Interviewer: The target is a hemerythrin-like domain-containing protein from Sulfuricellaceae.

Its sequence is: MDRTMKIEFAWKDETHLLHLPEMDATHREFVDLLLRAQRAPDGELAQCLDSLLDHTRAHFKHESGMMSACGLSSRAEHEAEHQRILGELGRMRARAEGSRTAFVRAYLVEAVPDWFRTHLATMDSDLAAKYRQAFP

The starting minibinder is: DDDDDFEDIFAFLERFGGNDKLARLAFKIFFLRQELRALLRRYRNLKRNGQPDPRTRRRMEARYKYLIRRIKEAFRELREALKEARR

Predicted structure:
């Protein structure tokens, strides 16, 4: 392993921007909290995950209101994915205390960037488009 | 159940904790499989309540194909990393 530097996850406009300011702002905040959790020492990991969970719950609640307001036809699918994400984060939070945090760190580094990107590109993109259409 | 699956991968990583690349690939595969399982459960639930509308079906099928491709790619990478680790 002659090159040990890995390309770190970061906010990228071309990937993450949906051009709906309130969603974009809260998605940027999620990325900031994610990066903070990825860098946290073991003793601070649980607190960082609490912050990430609290932010994610509030963000998903706001999106639920947006989906209702614009009559999004895919709402049931979108809400189910939100519940899956919250459950997964909660299980990781439960494992953030103790001597075996490597699993939680791998989740934050490998899994979260991937499902975040996919969720934004598919479900949140659909919501943003429908919301703009309903509230020009 | 999901808790047993997490404990299994945790035990696996203790055996490979010294090889960062193998650990990251194992996590990638594990989480991709968890996403696939959740997708399949949701699809089965929608079928019990009637056929999902065509737009929802197409999105779920596209996501299924994406996850399968990603899992196959990750397994290929894992096999190559294991060969490299034996040398």
């Amino acid at each position: 392993m002659d090159r040990t530097m890995k390309i770190e996850f970061a906010w990228k406009d071309e990937t993450h921007l949906l051009h709906l300011p309130e969603m974009d702002a809260t998605h940027r905040e999620f990325v900031d909290l994610l990066l903070r959790a990825q860098r946290a020492p073991d003793g601070e990991l649980a607190q960082c995950l609490d912050s990430l969970l609290d932010h994610t719950r509030a963000h998903f609640k706001h999106e639920s209101g947006m989906m209702s307001a614009c009559g999004l036809s895919s709402r049931a699918e979108h809400e189910a994915e939100h519940q899956r994400i919250l459950g997964e984060l909660g299980r990781m939070r439960a494992r953030a205390e103790g001597s075996r945090t490597a699993f939680v760190r791998a989740y934050l580094v490998e899994a979260v960037p991937d499902w975040f990107r996919t969720h934004l590109a598919t479900m949140d993109s659909d919501l943003a488009a429908k919301y703009r259409q309903a509230f020009p | 159940d999901d808790d047993d699956d997490f404990e299994d991968i945790f035990a696996f990583l203790e055996r490979f904790g010294g090889n960062d690349k193998l650990a990251r690939l194992a996590f990638k595969i594990f989480f991709l499989r968890q996403e696939l399982r959740a997708l399949l459960r949701r699809y089965r639930n929608l079928k019990r309540n009637g056929q999902p509308d065509p737009r929802t079906r197409r999105r779920m099928e596209a996501r299924y194909k994406y996850l399968i491709r990603r899992i196959k790619e990750a397994f290929r990478e894992l096999r190559e990393a294991l060969k490299e680790a034996r040398r």

Designer: All structures and binding outcomes here are predictions, with no measurements behind them.

Interviewer: What happens with F6Y, F31E and R63D in the binder?

Designer: F6 rests against target R91, M92, R95 and F103, and F31 against target F103, Y107 and A111, while R63 pairs with target E81. Predicted affinity decreases sharply, and no reliable binding arrangement emerges. Putting a charge into F31's hydrophobic surroundings is a plausible cause, though any of the three substitutions could contribute.

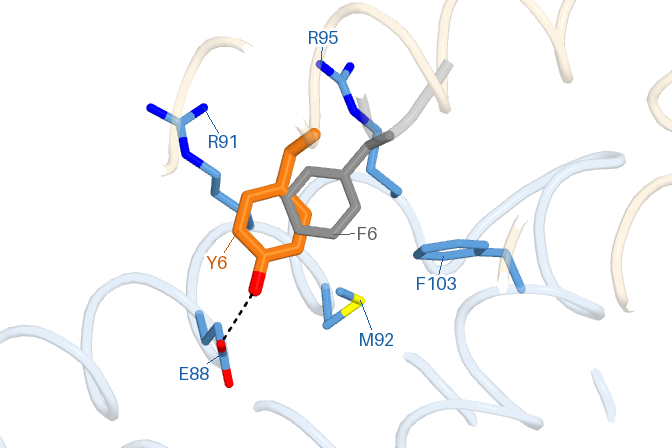
Binder F6Y, with the old side chain gray, the new one orange, and target E88, R91, M92, R95 and F103 blue. In every panel, a dashed line is a polar contact in that particular model; the text counts only contacts that most of the models share.

Interviewer: What about F6I alone?

Designer: This replaces the same ring beside target R91, M92, R95 and F103, and the modelled interaction gets much stronger. I6 keeps only the F103 contact, but binder K28, F31 and Y66 gain packing on target E110, A106 and D114, respectively. The smaller side chain may let the other helices settle more closely. This variant becomes the parent sequence.

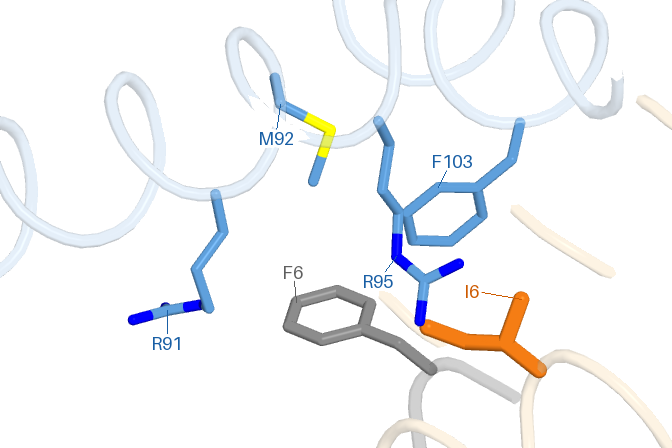
Binder F6I beside target R91, M92, R95 and F103.

Interviewer: And E77D, in the binder's third helix?

Designer: Binder E77 has no lasting contact with the target, and predicted affinity is essentially unchanged. Aspartate makes none either, so shortening this side chain while keeping its charge appears harmless. The parent sequence stays.

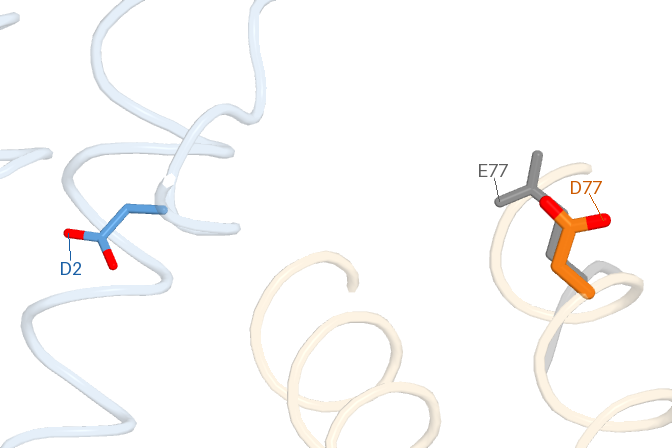
Binder E77D, shown with target D2.

Interviewer: How do F10D, F27G and K28H fare together?

Designer: F10 covers target R100, A102 and F103, F27 covers target A102, F103 and A106, and K28 leans on target E110. The variant is a poorer predicted binder. D10 forms a salt bridge with target R95 and H28 adds a hydrogen bond to target D114, but G27 only grazes the surface. The new polar contacts probably cannot repay the loss of two rings around target F103.

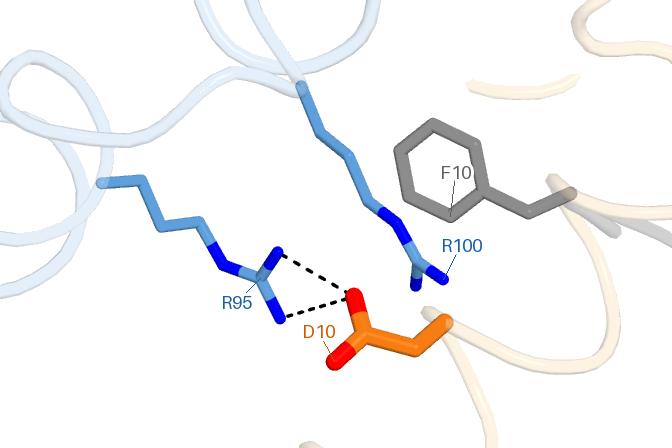
Binder F10D with target R95 and R100, the old binder overlaid on the new pose.

Interviewer: What do R24Y and K28A do?

Designer: Both old residues meet target E110 from the second helix, R24 through a salt bridge and K28 through packing. The modelled interface deteriorates badly. Y24 lies against target M5, A106 and E110 and hydrogen-bonds to that glutamate, which A28 still touches. However, the binder shifts, and its F30 leaves target F103. Removing two positive charges beside an acidic residue may be too costly.

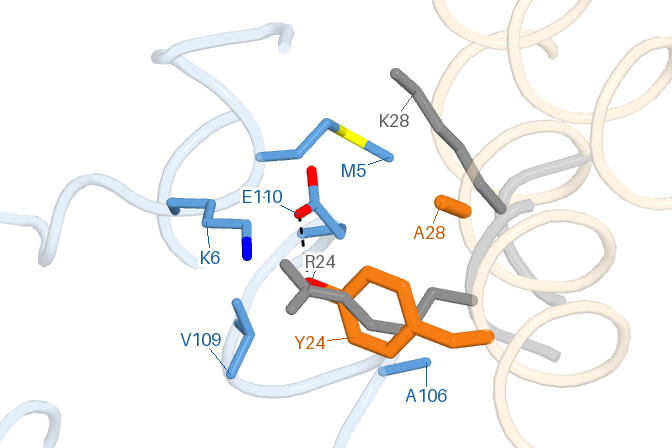
Binder R24Y and K28A among target M5, K6, A106, V109 and E110.

Interviewer: And R24H with E35F?

Designer: R24 has that bridge to target E110. E35 touches target R84 but sits near the target's acidic E81 and D114. Predicted affinity increases. In a shifted pose, H24 fits against target A106, V109 and E110, hydrogen-bonding to the last, while F35 meets target A111, D114 and W115. Trading charge repulsion for aromatic packing plausibly helps, although neither substitution is tested alone. Both join F6I in the parent sequence.

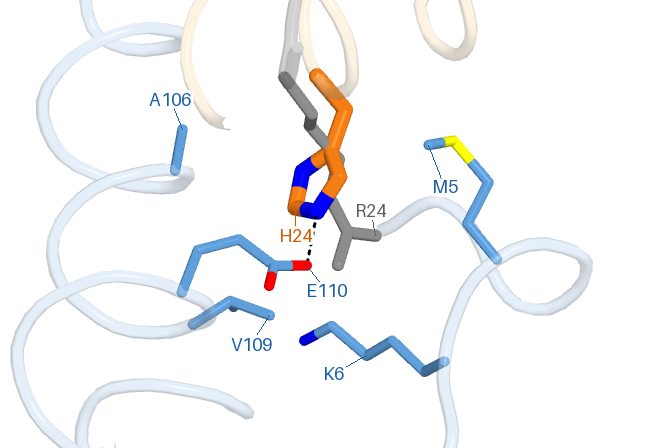
Binder R24H among target M5, K6, A106, V109 and E110.

Interviewer: What follows from F35K?

Designer: It removes the ring lying on target A111, D114 and W115. The modelled interaction gets far weaker, and the binder has no dependable placement. Lysine might seem suited to the nearby acids, but the result suggests that hydrophobic packing matters more here than complementary charge.

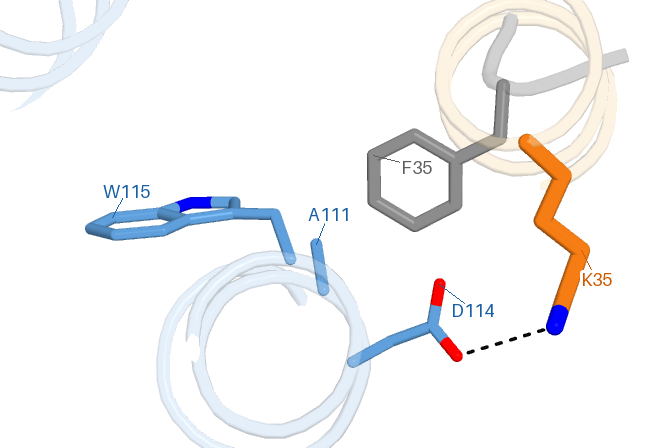
Binder F35K beside target A111, D114 and W115.

Interviewer: How about K28Y, F31V and R55N?

Designer: K28 and R55 form salt bridges with target E110 and D126, respectively, and F31 nestles among target M92, F103, A106, Y107 and A111. This variant severely underperforms in silico, leaving no trustworthy pose to inspect. Valine may be too small for F31's site, but that effect cannot be separated from the two lost charges.

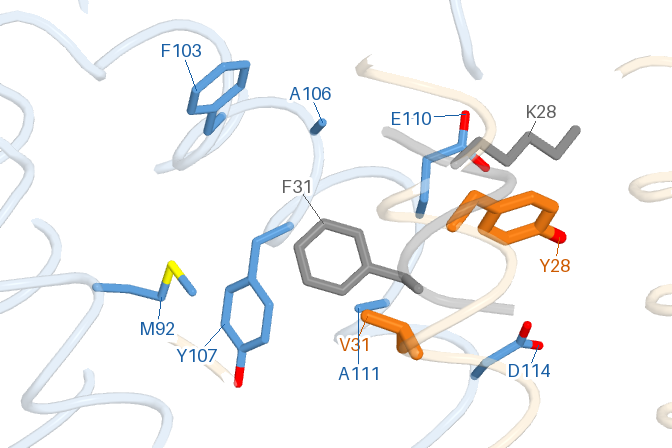
Binder F31V and K28Y with target M92, F103, A106, Y107, E110, A111 and D114.

Interviewer: And F27T by itself?

Designer: F27 lies across target A102, F103 and A106. Predicted affinity decreases steeply. T27 still reaches the latter two but misses A102, and binder F31 loses target A106. A small polar side chain seems a poor substitute for the ring on this hydrophobic patch, though the contacts don't explain why the earlier variant containing F27G suffers less.

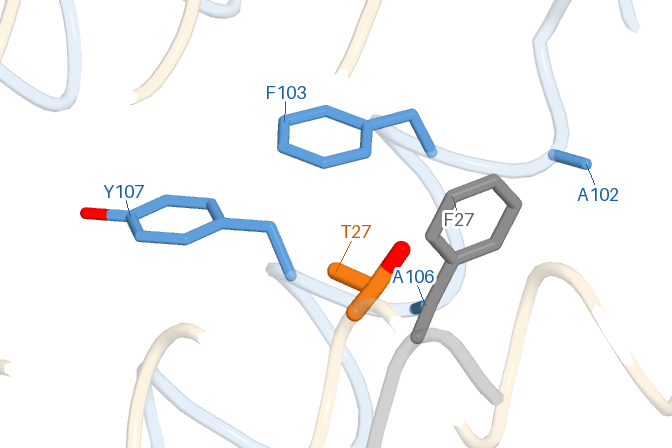
Binder F27T against target A102, F103, A106 and Y107.

Interviewer: What comes of K21L, F30L and R59Q?

Designer: K21 brushes target D2 and M5, F30 rests on target F103, and R59 touches target T122 and pairs with D126. The modelled interaction holds about level. L21 skims target R3, L30 only just reaches target F103, and Q59 has no stable partner. Binder R55 also loses its bridge to target D126, so those bridges look dispensable. None of these substitutions is kept.

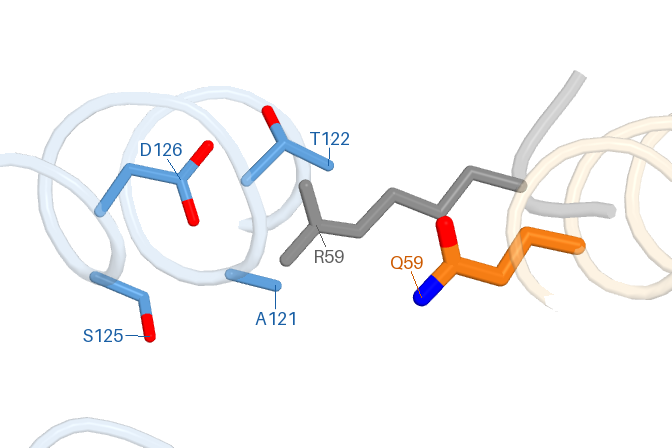
Binder R59Q near target A121, T122, S125 and D126.

Interviewer: What about F31Y with R63Y?

Designer: F31 occupies the hydrophobic site around target F103 and Y107, while R63 pairs with target D114 and hydrogen-bonds to T118. The result is a much poorer predicted binder. Y31 hydrogen-bonds to target E88 but gives up M92, F103 and A106 as the pose shifts. Y63 exchanges the bridge to target D114 for hydrogen bonds. The added hydroxyl may draw ring 31 out of place, although R63Y could share the blame.

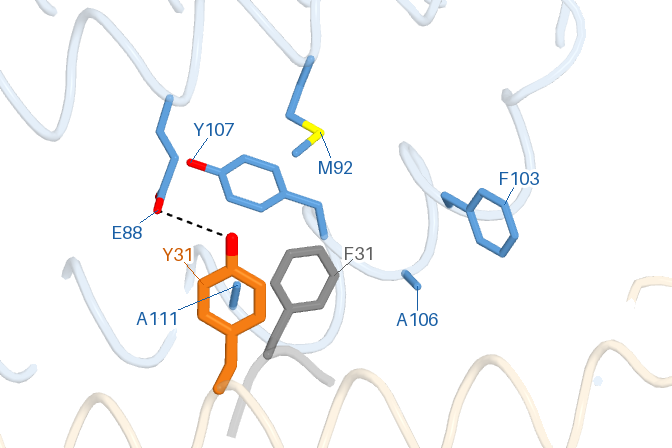
Binder F31Y among target E88, M92, F103, A106, Y107 and A111.

Interviewer: And F31D alone?

Designer: Again the ring contacting target M92, F103, A106, Y107 and A111 is replaced. The modelled interface deteriorates greatly. The binder adopts a different pose, with D31 bridging to target R84, touching W115 and lying near the like-charged E88. The original site probably cannot accommodate a carboxylate, which fits the earlier variant containing F31E.

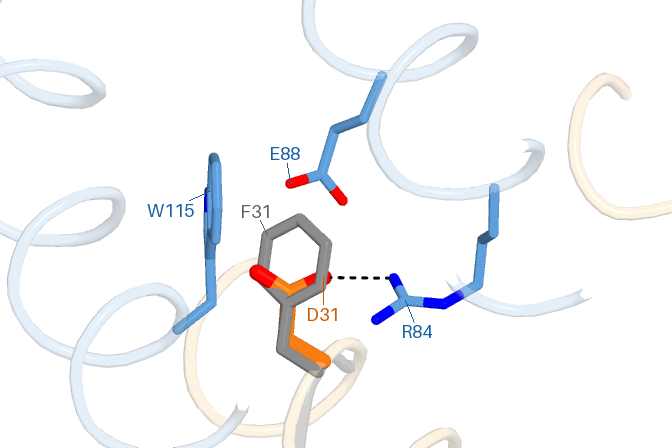
Binder F31D with target R84, E88 and W115, the old binder overlaid on the new pose.

Interviewer: How does the variant with D3Y, F10E and H24M do?

Designer: D3 pairs with target R95, F10 rests on target R100 and F103, and H24 hydrogen-bonds to target E110. It underperforms in silico by a wide margin. The binder shifts, Y3 meets target R91, E10 hardly reaches target R100, and M24 moves to target A102, R105 and A106. Losing F10's packing and H24's hydrogen bond may both matter.

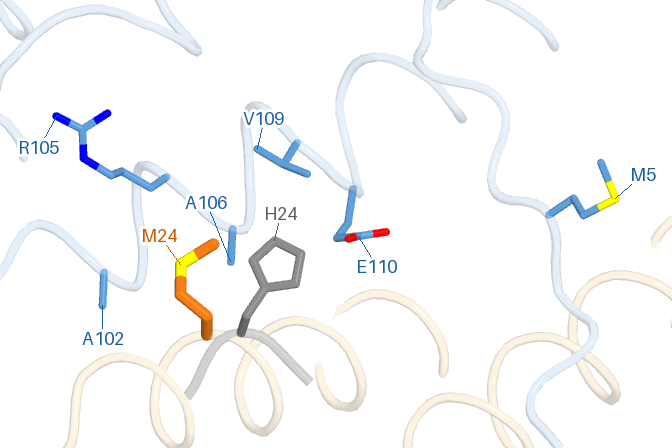
Binder H24M with target M5, A102, R105, A106, V109 and E110.

Interviewer: What happens with F27P and K28R?

Designer: F27 covers target A102, F103 and A106, and K28 pairs with target E110. Predicted affinity decreases drastically, and no convincing complex forms. Arginine preserves the charge, so proline is the likelier culprit: it removes the ring and tends to disrupt a helix.

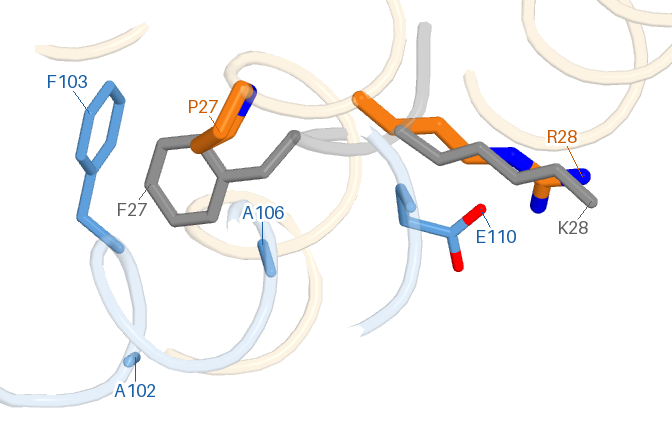
Binder F27P and K28R beside target A102, F103, A106 and E110.

Interviewer: And E7D, L46R and R59S?

Designer: E7 pairs with target R100, L46 has no persistent partner, and R59 contacts target T122 and D126. The modelled interface improves. D7 keeps the bridge to target R100, R46 gains one to target E77, and S59 still touches target T122. The pose shifts, bringing binder F35 onto target R84 and away from A111 and D114. The new charge pair is an appealing explanation, but no variant isolates it. All three substitutions enter the parent sequence.

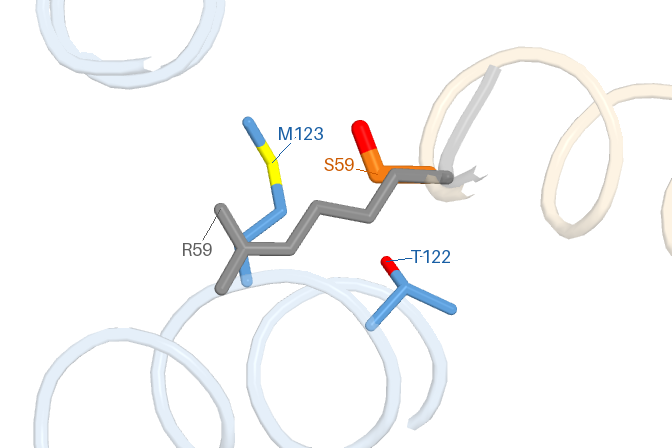
Binder R59S with target T122 and M123, the old binder overlaid on the new pose.

Interviewer: What do Y66M and E77K do in the binder's third helix?

Designer: Y66 hydrogen-bonds to target D114 and lies against it and T118, whereas binder E77 has no regular target contact. The modelled interaction gets much weaker. Neither new residue holds on to the target, and the binder shifts, its F35 leaving target R84 and W115 for A111 and D114. The tyrosine may help hold the parent's orientation.

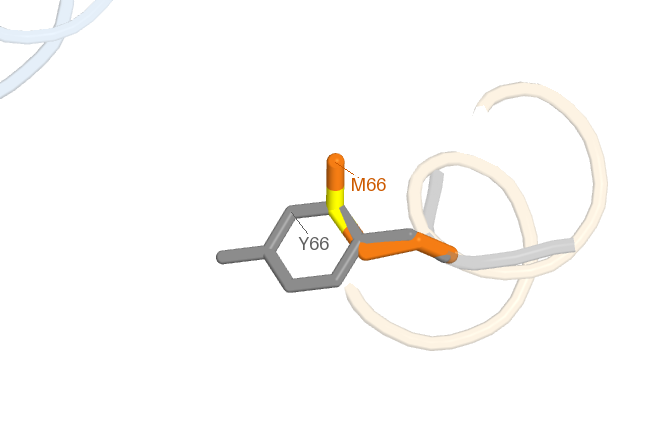
Binder Y66M, the old binder overlaid on the new pose, with no target residue close enough to draw.

Interviewer: And Y66M without E77K?

Designer: The same contacts with target D114 and T118 are at stake. This is a poorer predicted binder than the parent sequence, though the drop is smaller than for the pair. M66 again finds no steady partner, and binder F35 moves in the same way, supporting an anchoring role for tyrosine. E77K apparently adds a penalty that the contacts don't explain.

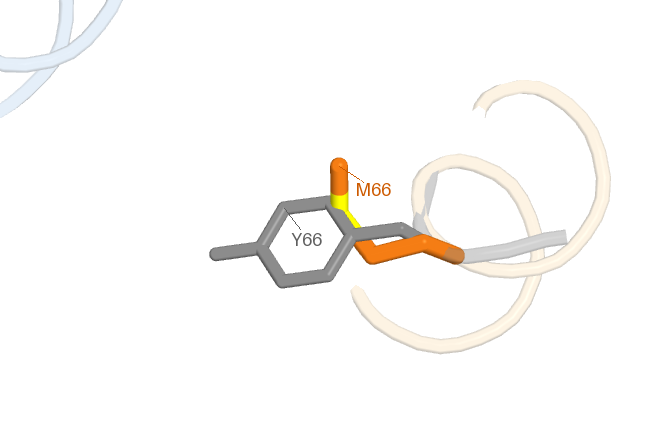
Binder Y66M alone, the old binder overlaid on the new pose, with no target residue within drawing range.

Interviewer: How about D3N and R55E?

Designer: D3 bridges to target R95 and R100, while R55 lies along target L72 and S74 and pairs with D126. Predicted affinity stays about the same. N3 hydrogen-bonds to target R95, and E55 to target S73. Either these bonds compensate or the original salt bridges contribute little. The parent sequence is retained.

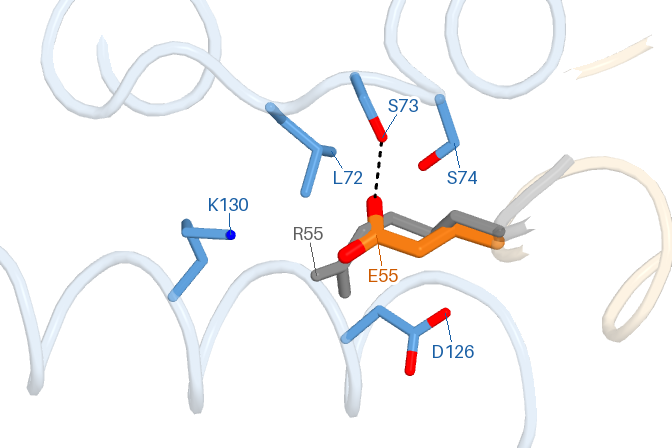
Binder R55E near target L72, S73, S74, D126 and K130.

Interviewer: What about K21D, F27V and R70Q?

Designer: K21 pairs with target D2, F27 covers target A102, F103 and A106, and R70 bridges to target E110 and D114. The variant heavily underperforms in silico. D21 touches target R3, Q70 scarcely reaches target D114, and V27 misses target A102, just as threonine does. Reduced hydrophobic coverage and the lost salt bridges could each contribute.

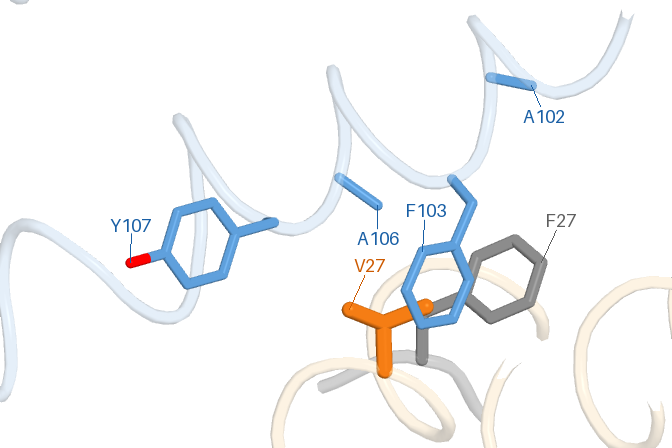
Binder F27V against target A102, F103, A106 and Y107.

Interviewer: Which design comes out best overall?

Designer: The one carrying F6I, E7D, R24H, E35F, L46R and R59S. It is a far better predicted binder than the starting design, with a confidently modelled interface.

Its sequence is: DDDDDIDDIFAFLERFGGNDKLAHLAFKIFFLRQFLRALLRRYRNRKRNGQPDPRTRRSMEARYKYLIRRIKEAFRELREALKEARR

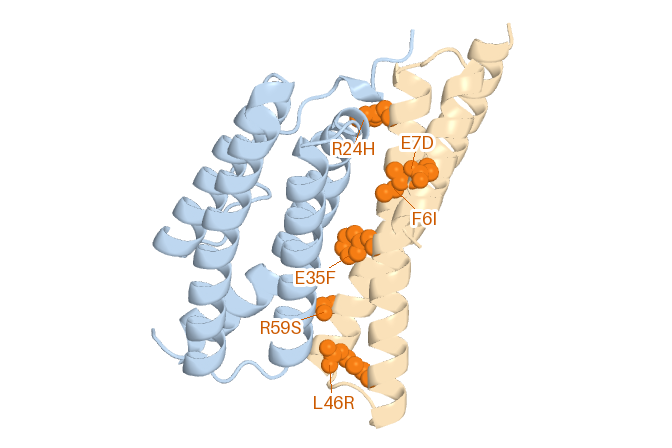
The whole final complex, with the target pale blue, the binder pale orange, and side chains that differ from the start as orange spheres.

Interviewer: So what does this target want from a binder?

Designer: The predictions favor hydrophobic coverage of the target patch around F103, A106 and Y107. Phenylalanines at binder positions 27 and 31 are central, probably supported by F10, while position 6 does better with isoleucine than phenylalanine. At binder position 35, beside target R84 and W115, they favor another phenylalanine over a charged residue.

Around that core, they favor polar partners for the target's acids. Binder Y66, hydrogen-bonded to target D114, has the most direct support. Binder H24, K28 and R70 near target E110, and R46 at target E77, are supported only by combined substitutions. The salt bridges from binder positions 3, 55 and 59 appear more negotiable.

The changes to avoid, by these predictions, are small residues or proline at binder position 27, acids at 31 and probably 10, lysine at 35, and loss of the tyrosine at 66. In these variants, a new hydrogen bond or salt bridge does not make up for lost aromatic packing on the central patch.